# Fitting a minibinder to the helices of a Rhizobium monooxygenase

A surface that mixes charged and oily side chains poses a chemical problem: a binder has to cover the nonpolar patches without burying a charge that has no partner. The target here, an antibiotic biosynthesis monooxygenase protein from Rhizobium, presents such a surface, with acids and arginines alongside leucines and aromatic rings on two helical stretches and nearby loops. The binder is an 80-residue miniprotein.

Target sequence: MHLIQLFIPAAPQATIDIGDIIATIQREMTERHGGVTAYLNSPAKGLWSNDEGTEEDTVIVIEVMVGSLDRAWWRQYRRELERLLGQDELLVRALPVETL

Starting binder: MSAAERRERLERAARAFARRMEEEGEEDGRFPDLSAEMSGSNPNVLLLRVLSDDYSRVFKFTLLDDGSVEPELVMKIPRN

Folding the sequences together gives this model.
């Protein structure tokens, strides 16, 4: 069993809004794997810093549990997401996990 | 144009597009699942997800200023 992590920029160079991109991913993962979890992961806005946090610093993490790791499919999905996001190298990790 | 009128135009266009795809889809012969949803942030956009036996496809439908609706394939992924 593997945990897949997709690191999606919150402010992509895309023609589709980020919310719609996330919904698309969630639908595909729900259909394919039965579920998905998304969290907002951003640098904390520093109340003591002179900068307001921007959406450019925000990363949305989507986690998917998969029973078997189809590496070829995930490589192709990453390429489609890179194209959709205007991203050259989208970070996708696969971590072996054990459910208790 | 009201939000309801935009939605209606987009939904009608997506429905007609999907029907045409089903009629012309002899490669695969079937599109078992369709789902349409308005963009959460752009009232002029609808996303249509089309699942066939071989592929998952997402189309973006955009309501243009002249009132026409333009489809675009934005994602295509094998179902394996």

All structures and outcomes below are computed, with each effect obtained by comparing predicted interfaces, and none is measured.

In the starting model, the binder's S39, G40 and S41 loop hydrogen-bonds to the target's D17 and D20. The binder's E37 and R49 form salt bridges with the target's R27 and E28, respectively. Its fourth strand, including V74, M75, I77 and P78, lies along the target's helical stretch from W73 to L84. Mutations always refer to the binder, and each variant is compared with its parent, the best design up to that point.

## The binder's strands and C-terminal tail

N80T leaves predicted affinity essentially unchanged. Asparagine and threonine both only graze the target's R32, D70 and W73, so this terminal position seems to contribute little with either side chain. The starting design remains the parent.

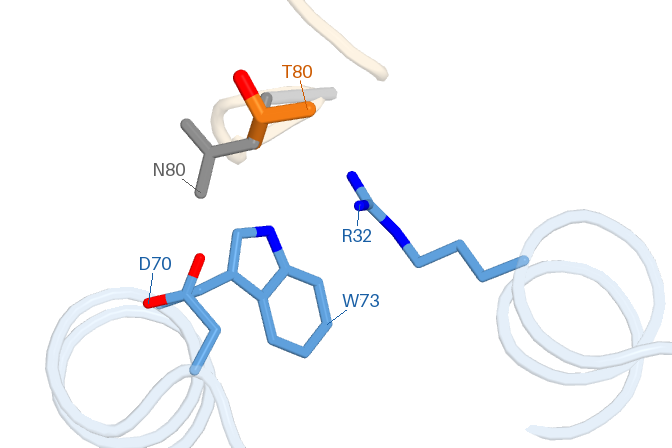
N80T near the target's R32, D70 and W73, with the old side chain in gray, the new one in orange and target residues in blue. In every panel, a dashed line is a polar contact in that particular model; the text counts only contacts that most of the models share.

The pair K60T and R79E is predicted to weaken binding. On the binder's third strand, threonine keeps the lysine's contact with the target's I16 but loses its hydrogen bond to the backbone of T15. In the tail, glutamate trades a backbone hydrogen bond with the target's R32 for a salt bridge to it, while bringing negative charge near the target's E28. Repulsion may offset the new bridge, though either mutation could be responsible, and neither is kept.

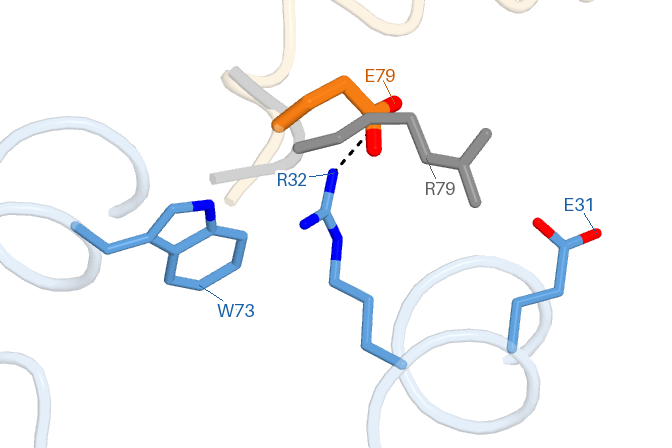
R79E with the target's E31, R32 and W73.

With R49K and V74A, predicted affinity decreases. Lysine on the binder's second strand forms salt bridges with the target's E28 and E31, but no longer rests against R27 and E28 as arginine does. Alanine on the fourth strand loses the valine's packing against the target's I16 and its backbone hydrogen bond to R83. Both side chains are smaller, so looser packing is a plausible cause. The parent stays.

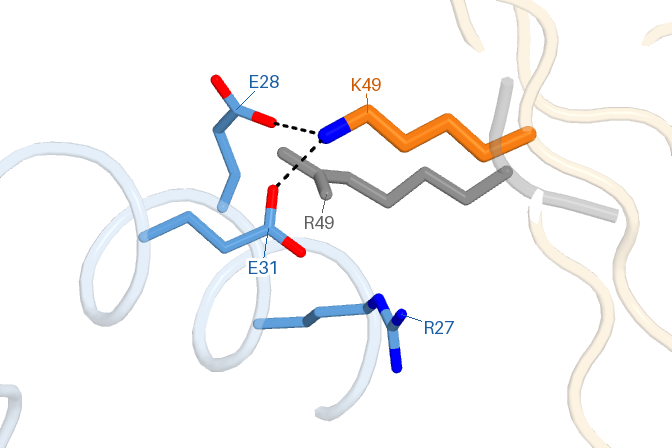
R49K with the target's R27, E28 and E31.

M75K together with K76I is strongly disfavored by the calculation, which can no longer place the binder reliably on the target. In the parent, the binder's M75 nestles against the target's Y77, E80 and L81, while K76 only brushes E80. A charge in that largely nonpolar spot could be costly, but there are no trustworthy new contacts to inspect, and the isoleucine may share the blame. Both are discarded.

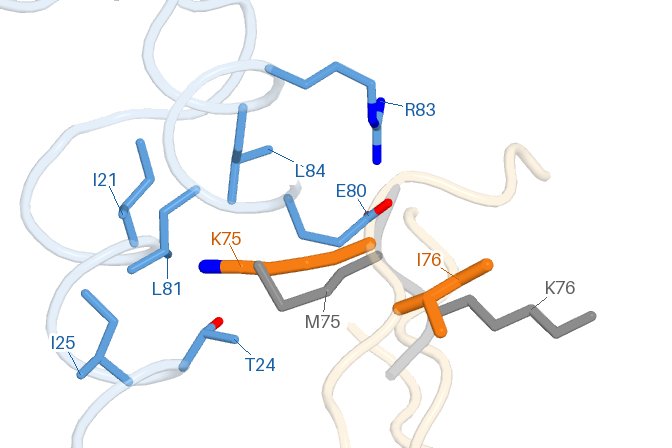
M75K and K76I, laid onto the parent's pose, with the target's I21, T24, I25, E80, L81, R83 and L84.

## The surface around the target's D20 and E28

G40H is predicted to strengthen binding. Glycine in this binder loop offers only a backbone hydrogen bond to the target's D20. Histidine preserves that bond and lays its ring against the target's G19 and D20. A glycine in a helix leaves an exposed patch, and covering it without disturbing the existing bond probably explains the gain. This variant becomes the parent.

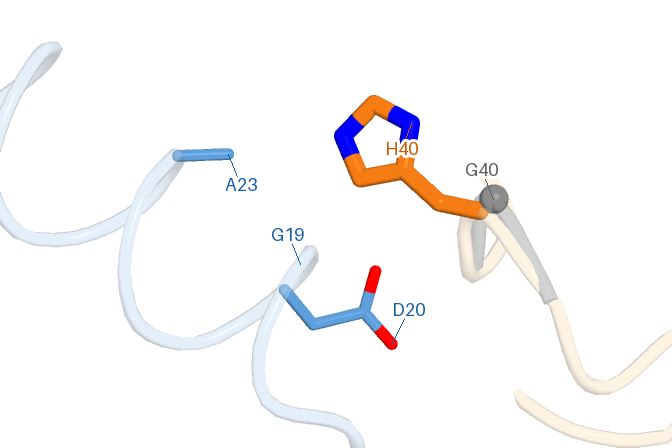
G40H with the target's G19, D20 and A23.

Combining S35A and R79K is computed to be unfavorable. On the binder's first strand, serine and alanine both have only a marginal contact with the target's R27, and lysine in the tail keeps the backbone hydrogen bond to the target's R32. The contacts do not explain the loss, and the pair is dropped.

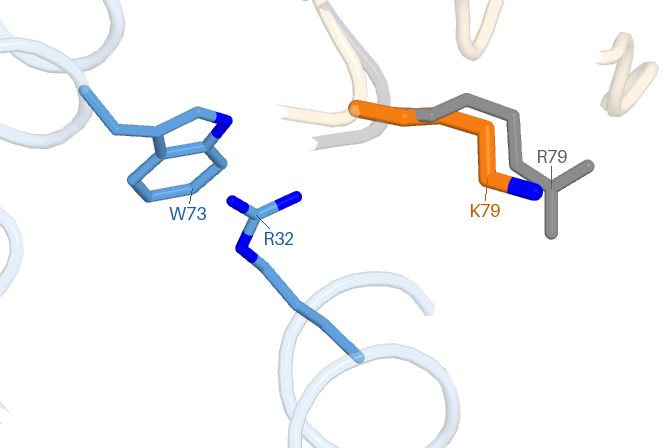
R79K with the target's R32 and W73.

L47Y is predicted to destabilize the complex greatly. Like leucine, tyrosine on the binder's second strand leans on the target's D20, and it even adds a hydrogen bond to it. However, the binder's K60 loses its bond to the backbone of the target's T15. The ring may be too bulky here, shifting its neighbors at a cost that the new bond cannot repay. Leucine stays.

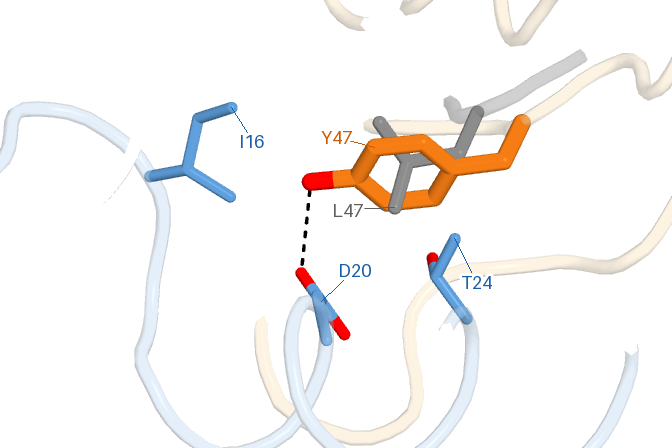
L47Y with the target's I16, D20 and T24.

The calculation disfavors R49Y paired with K76D. In the current parent, the binder's R49 forms salt bridges with the target's E28 and E31. Tyrosine gives these up, hydrogen-bonding to the target's T24 and lying against T24 and R27 instead. At binder position 76, the backbone hydrogen bond to the target's E80 fades to a light touch. Leaving the glutamates without their positive partner is a likely cost, although the two mutations are not separated here. Neither is carried forward.

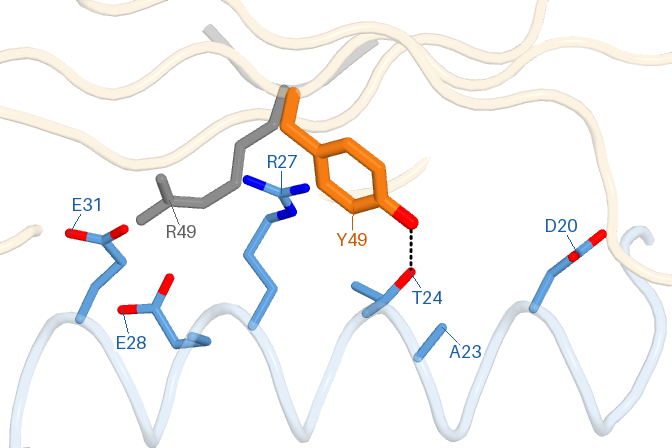
R49Y with the target's D20, A23, T24, R27, E28 and E31.

Predicted affinity holds about level with L47I. Isoleucine sits against the target's D20 just as leucine does, and the binder's V58 comes into contact with the target's T24. An aliphatic side chain of the same size appears to fit equally well, and the parent is unchanged.

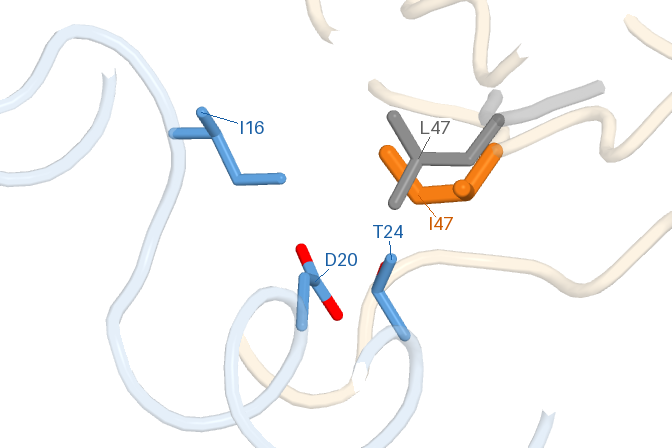
L47I with the target's I16, D20 and T24.

K60L with M75Y makes no appreciable difference to predicted binding. Leucine exchanges the lysine's hydrogen bonds to the target's T15 for nonpolar contact with I16. Tyrosine leaves the methionine's contacts with the target's E80 and L81, settling against T24, E28 and Y77 and hydrogen-bonding to the latter two. Gains and losses may cancel, or each exchange may be neutral. The variant is not adopted.

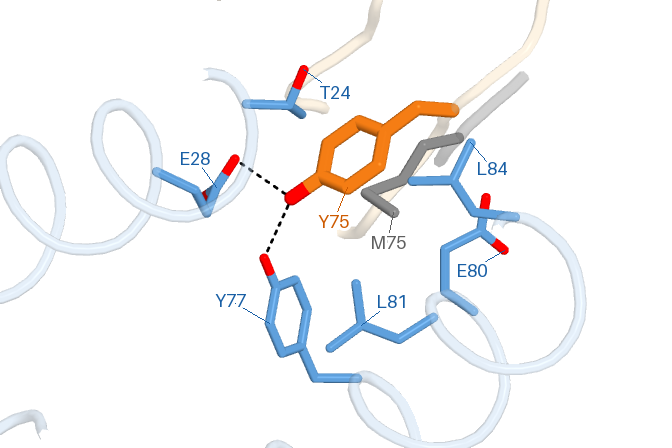
M75Y with the target's T24, E28, Y77, E80, L81 and L84.

When H40K is joined by K76Y, predicted affinity decreases sharply. Lysine in the binder's loop retains the backbone bond to the target's D20, but touches A23 in place of the histidine's packing against G19 and D20. Tyrosine at binder position 76 loses the backbone bond to the target's E80, and the neighboring M75 also loses contact with E80. Two parts of the interface change at once, so the cost cannot be assigned to one. Both mutations are rejected.

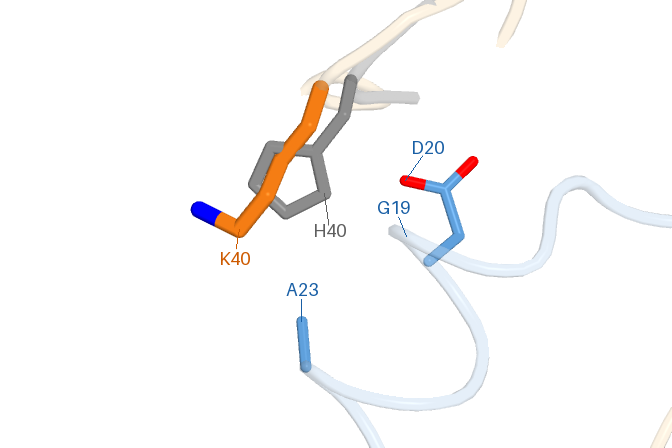
H40K with the target's G19, D20 and A23.

The double mutation H40T and L47S is computed to be highly unfavorable. Threonine loses the histidine's backbone bond and hardly reaches the target's D20, while serine, unlike leucine, makes no lasting contact with the target. These small polar residues probably leave the surface around D20 poorly covered. The parent is retained.

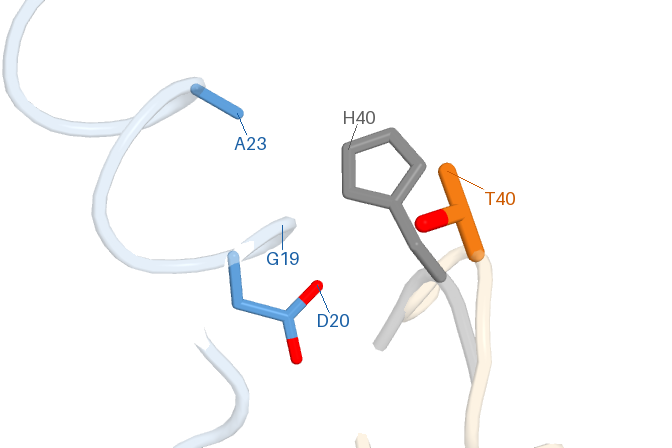
H40T with the target's G19, D20 and A23.

E26G and K76F together are predicted to weaken binding severely. Binder position 26, in the first helix, has no consistent target contact before or after, though glycine can destabilize a helix. Phenylalanine at binder position 76, like tyrosine earlier, loses the backbone bond to the target's E80. Either effect could matter, and neither mutation is kept.

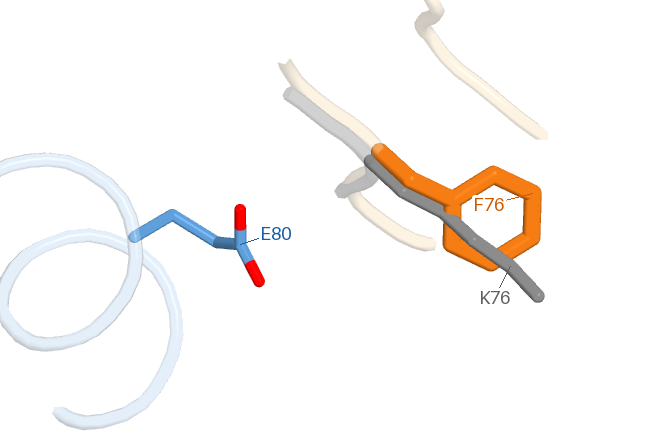
K76F with the target's E80.

## The fourth strand and the adjoining acidic patch

L47I combined with I77Y is predicted to stabilize the complex. Isoleucine at binder position 47 again keeps the contact with the target's D20. At binder position 77, isoleucine touches the target's W73, Q76 and Y77. The new tyrosine lets go of Q76, keeps the two aromatic neighbors, and reaches the target's E28 with both packing and a hydrogen bond. Meanwhile the binder's S56 loses its own bond to E28, H40 slips off the target's G19, and M75 gains contact with the target's L84.

Because L47I alone is neutral in the same parent, the gain most likely comes from I77Y, whose ring suits the aromatic patch while its hydroxyl serves the nearby acid. Both mutations enter the new parent.

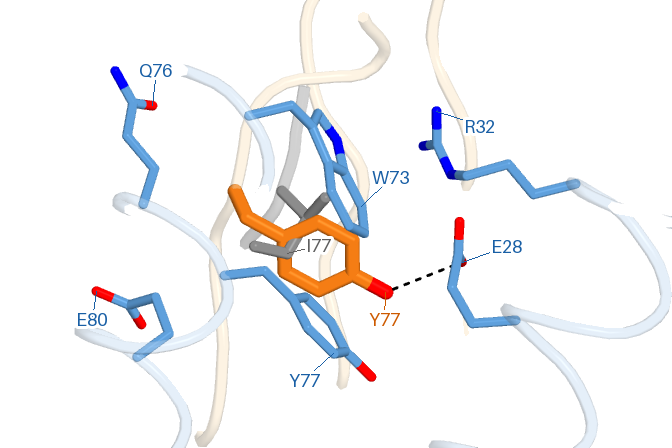
I77Y with the target's E28, R32, W73, Q76, Y77 and E80.

With V74L and K76D, predicted affinity increases. In this parent, the binder's V74 makes a backbone hydrogen bond to the target's R83. Leucine gives that up but reaches the target's I16 and L84, a good nonpolar match. Aspartate at binder position 76 keeps the backbone bond to the target's E80, which it does not do in the R49Y variant. The binder's Y77 also gains contact with E80, while I47 loses contact with the target's D20. Leucine offers the more obvious explanation, but neither mutation is tested alone. Both are carried forward.

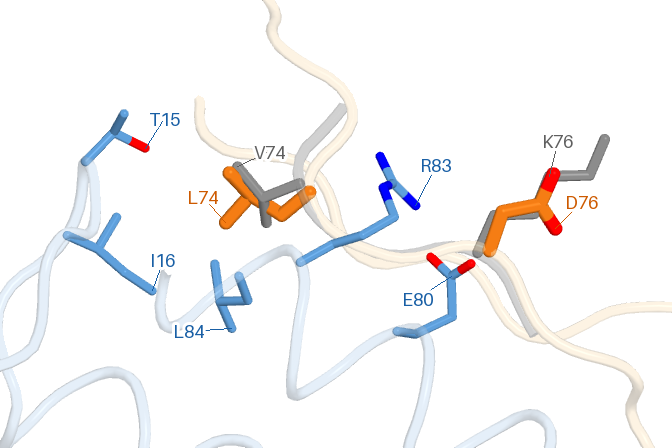
V74L and K76D with the target's T15, I16, E80, R83 and L84.

R49W is strongly disfavored by the calculation. Tryptophan behaves much like tyrosine at this binder position, hydrogen-bonding to the target's T24 and resting against T24 and R27, while the arginine's salt bridges to E28 and E31 disappear. The binder's E37 and I47 also lose their packing against the target's R27 and I16, respectively. This single mutation suggests that aromatic bulk is a poor substitute for arginine beside the two acids. R49 stays.

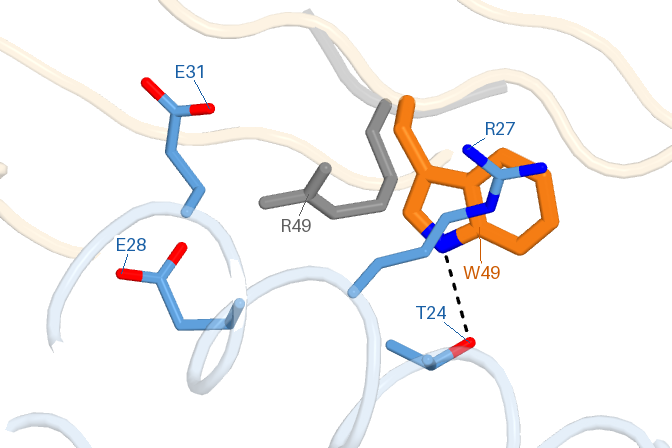
R49W with the target's T24, R27, E28 and E31.

## The interface as a whole

The best design carries G40H, L47I, V74L, K76D and I77Y. Its interface is modelled with confidence, and it is predicted to bind much more strongly than the starting design.

Final binder: MSAAERRERLERAARAFARRMEEEGEEDGRFPDLSAEMSHSNPNVLILRVLSDDYSRVFKFTLLDDGSVEPELLMDYPRN

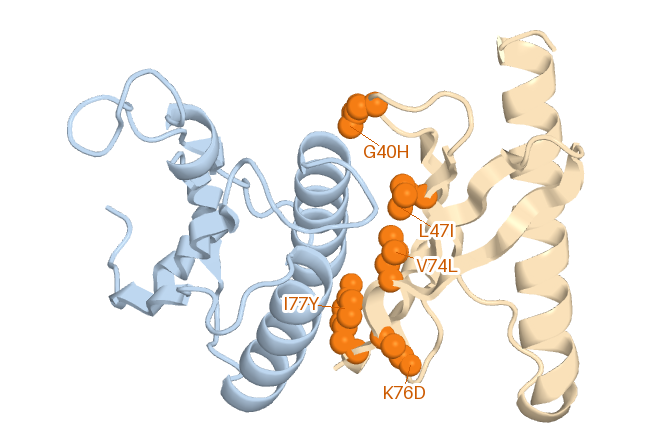
The final complex, with the target in pale blue, the binder in pale orange and the side chains that differ from the start as orange spheres.

At the target's charged helix, the predictions favor arginine at binder position 49, bridging to the target's E28 and E31, while the binder's unvaried E37 pairs with the target's R27. Near the target's D20, they favor histidine at binder position 40, with its backbone hydrogen bond intact, and a medium-sized aliphatic residue, leucine or isoleucine, at 47.

Along the binder's fourth strand, the favored arrangement has leucine at 74 against the target's I16 and L84, methionine at 75 against the target's Y77 and L81, and tyrosine at 77 spanning the target's aromatic patch and E28. Tyrosine at 75 is tolerated alongside K60L. Binder position 76 can hold lysine or aspartate, and the favored designs keep its backbone bond to the target's E80.

The clearest things to avoid, by these predictions, are tryptophan at binder position 49 and tyrosine at 47, where new hydrogen bonds do not make up for the contacts lost. Paired mutations give less certain warnings against shrinking binder residues 40, 47 or 74, placing a charge at 75, putting a bulky hydrophobic residue at 76, or replacing R79.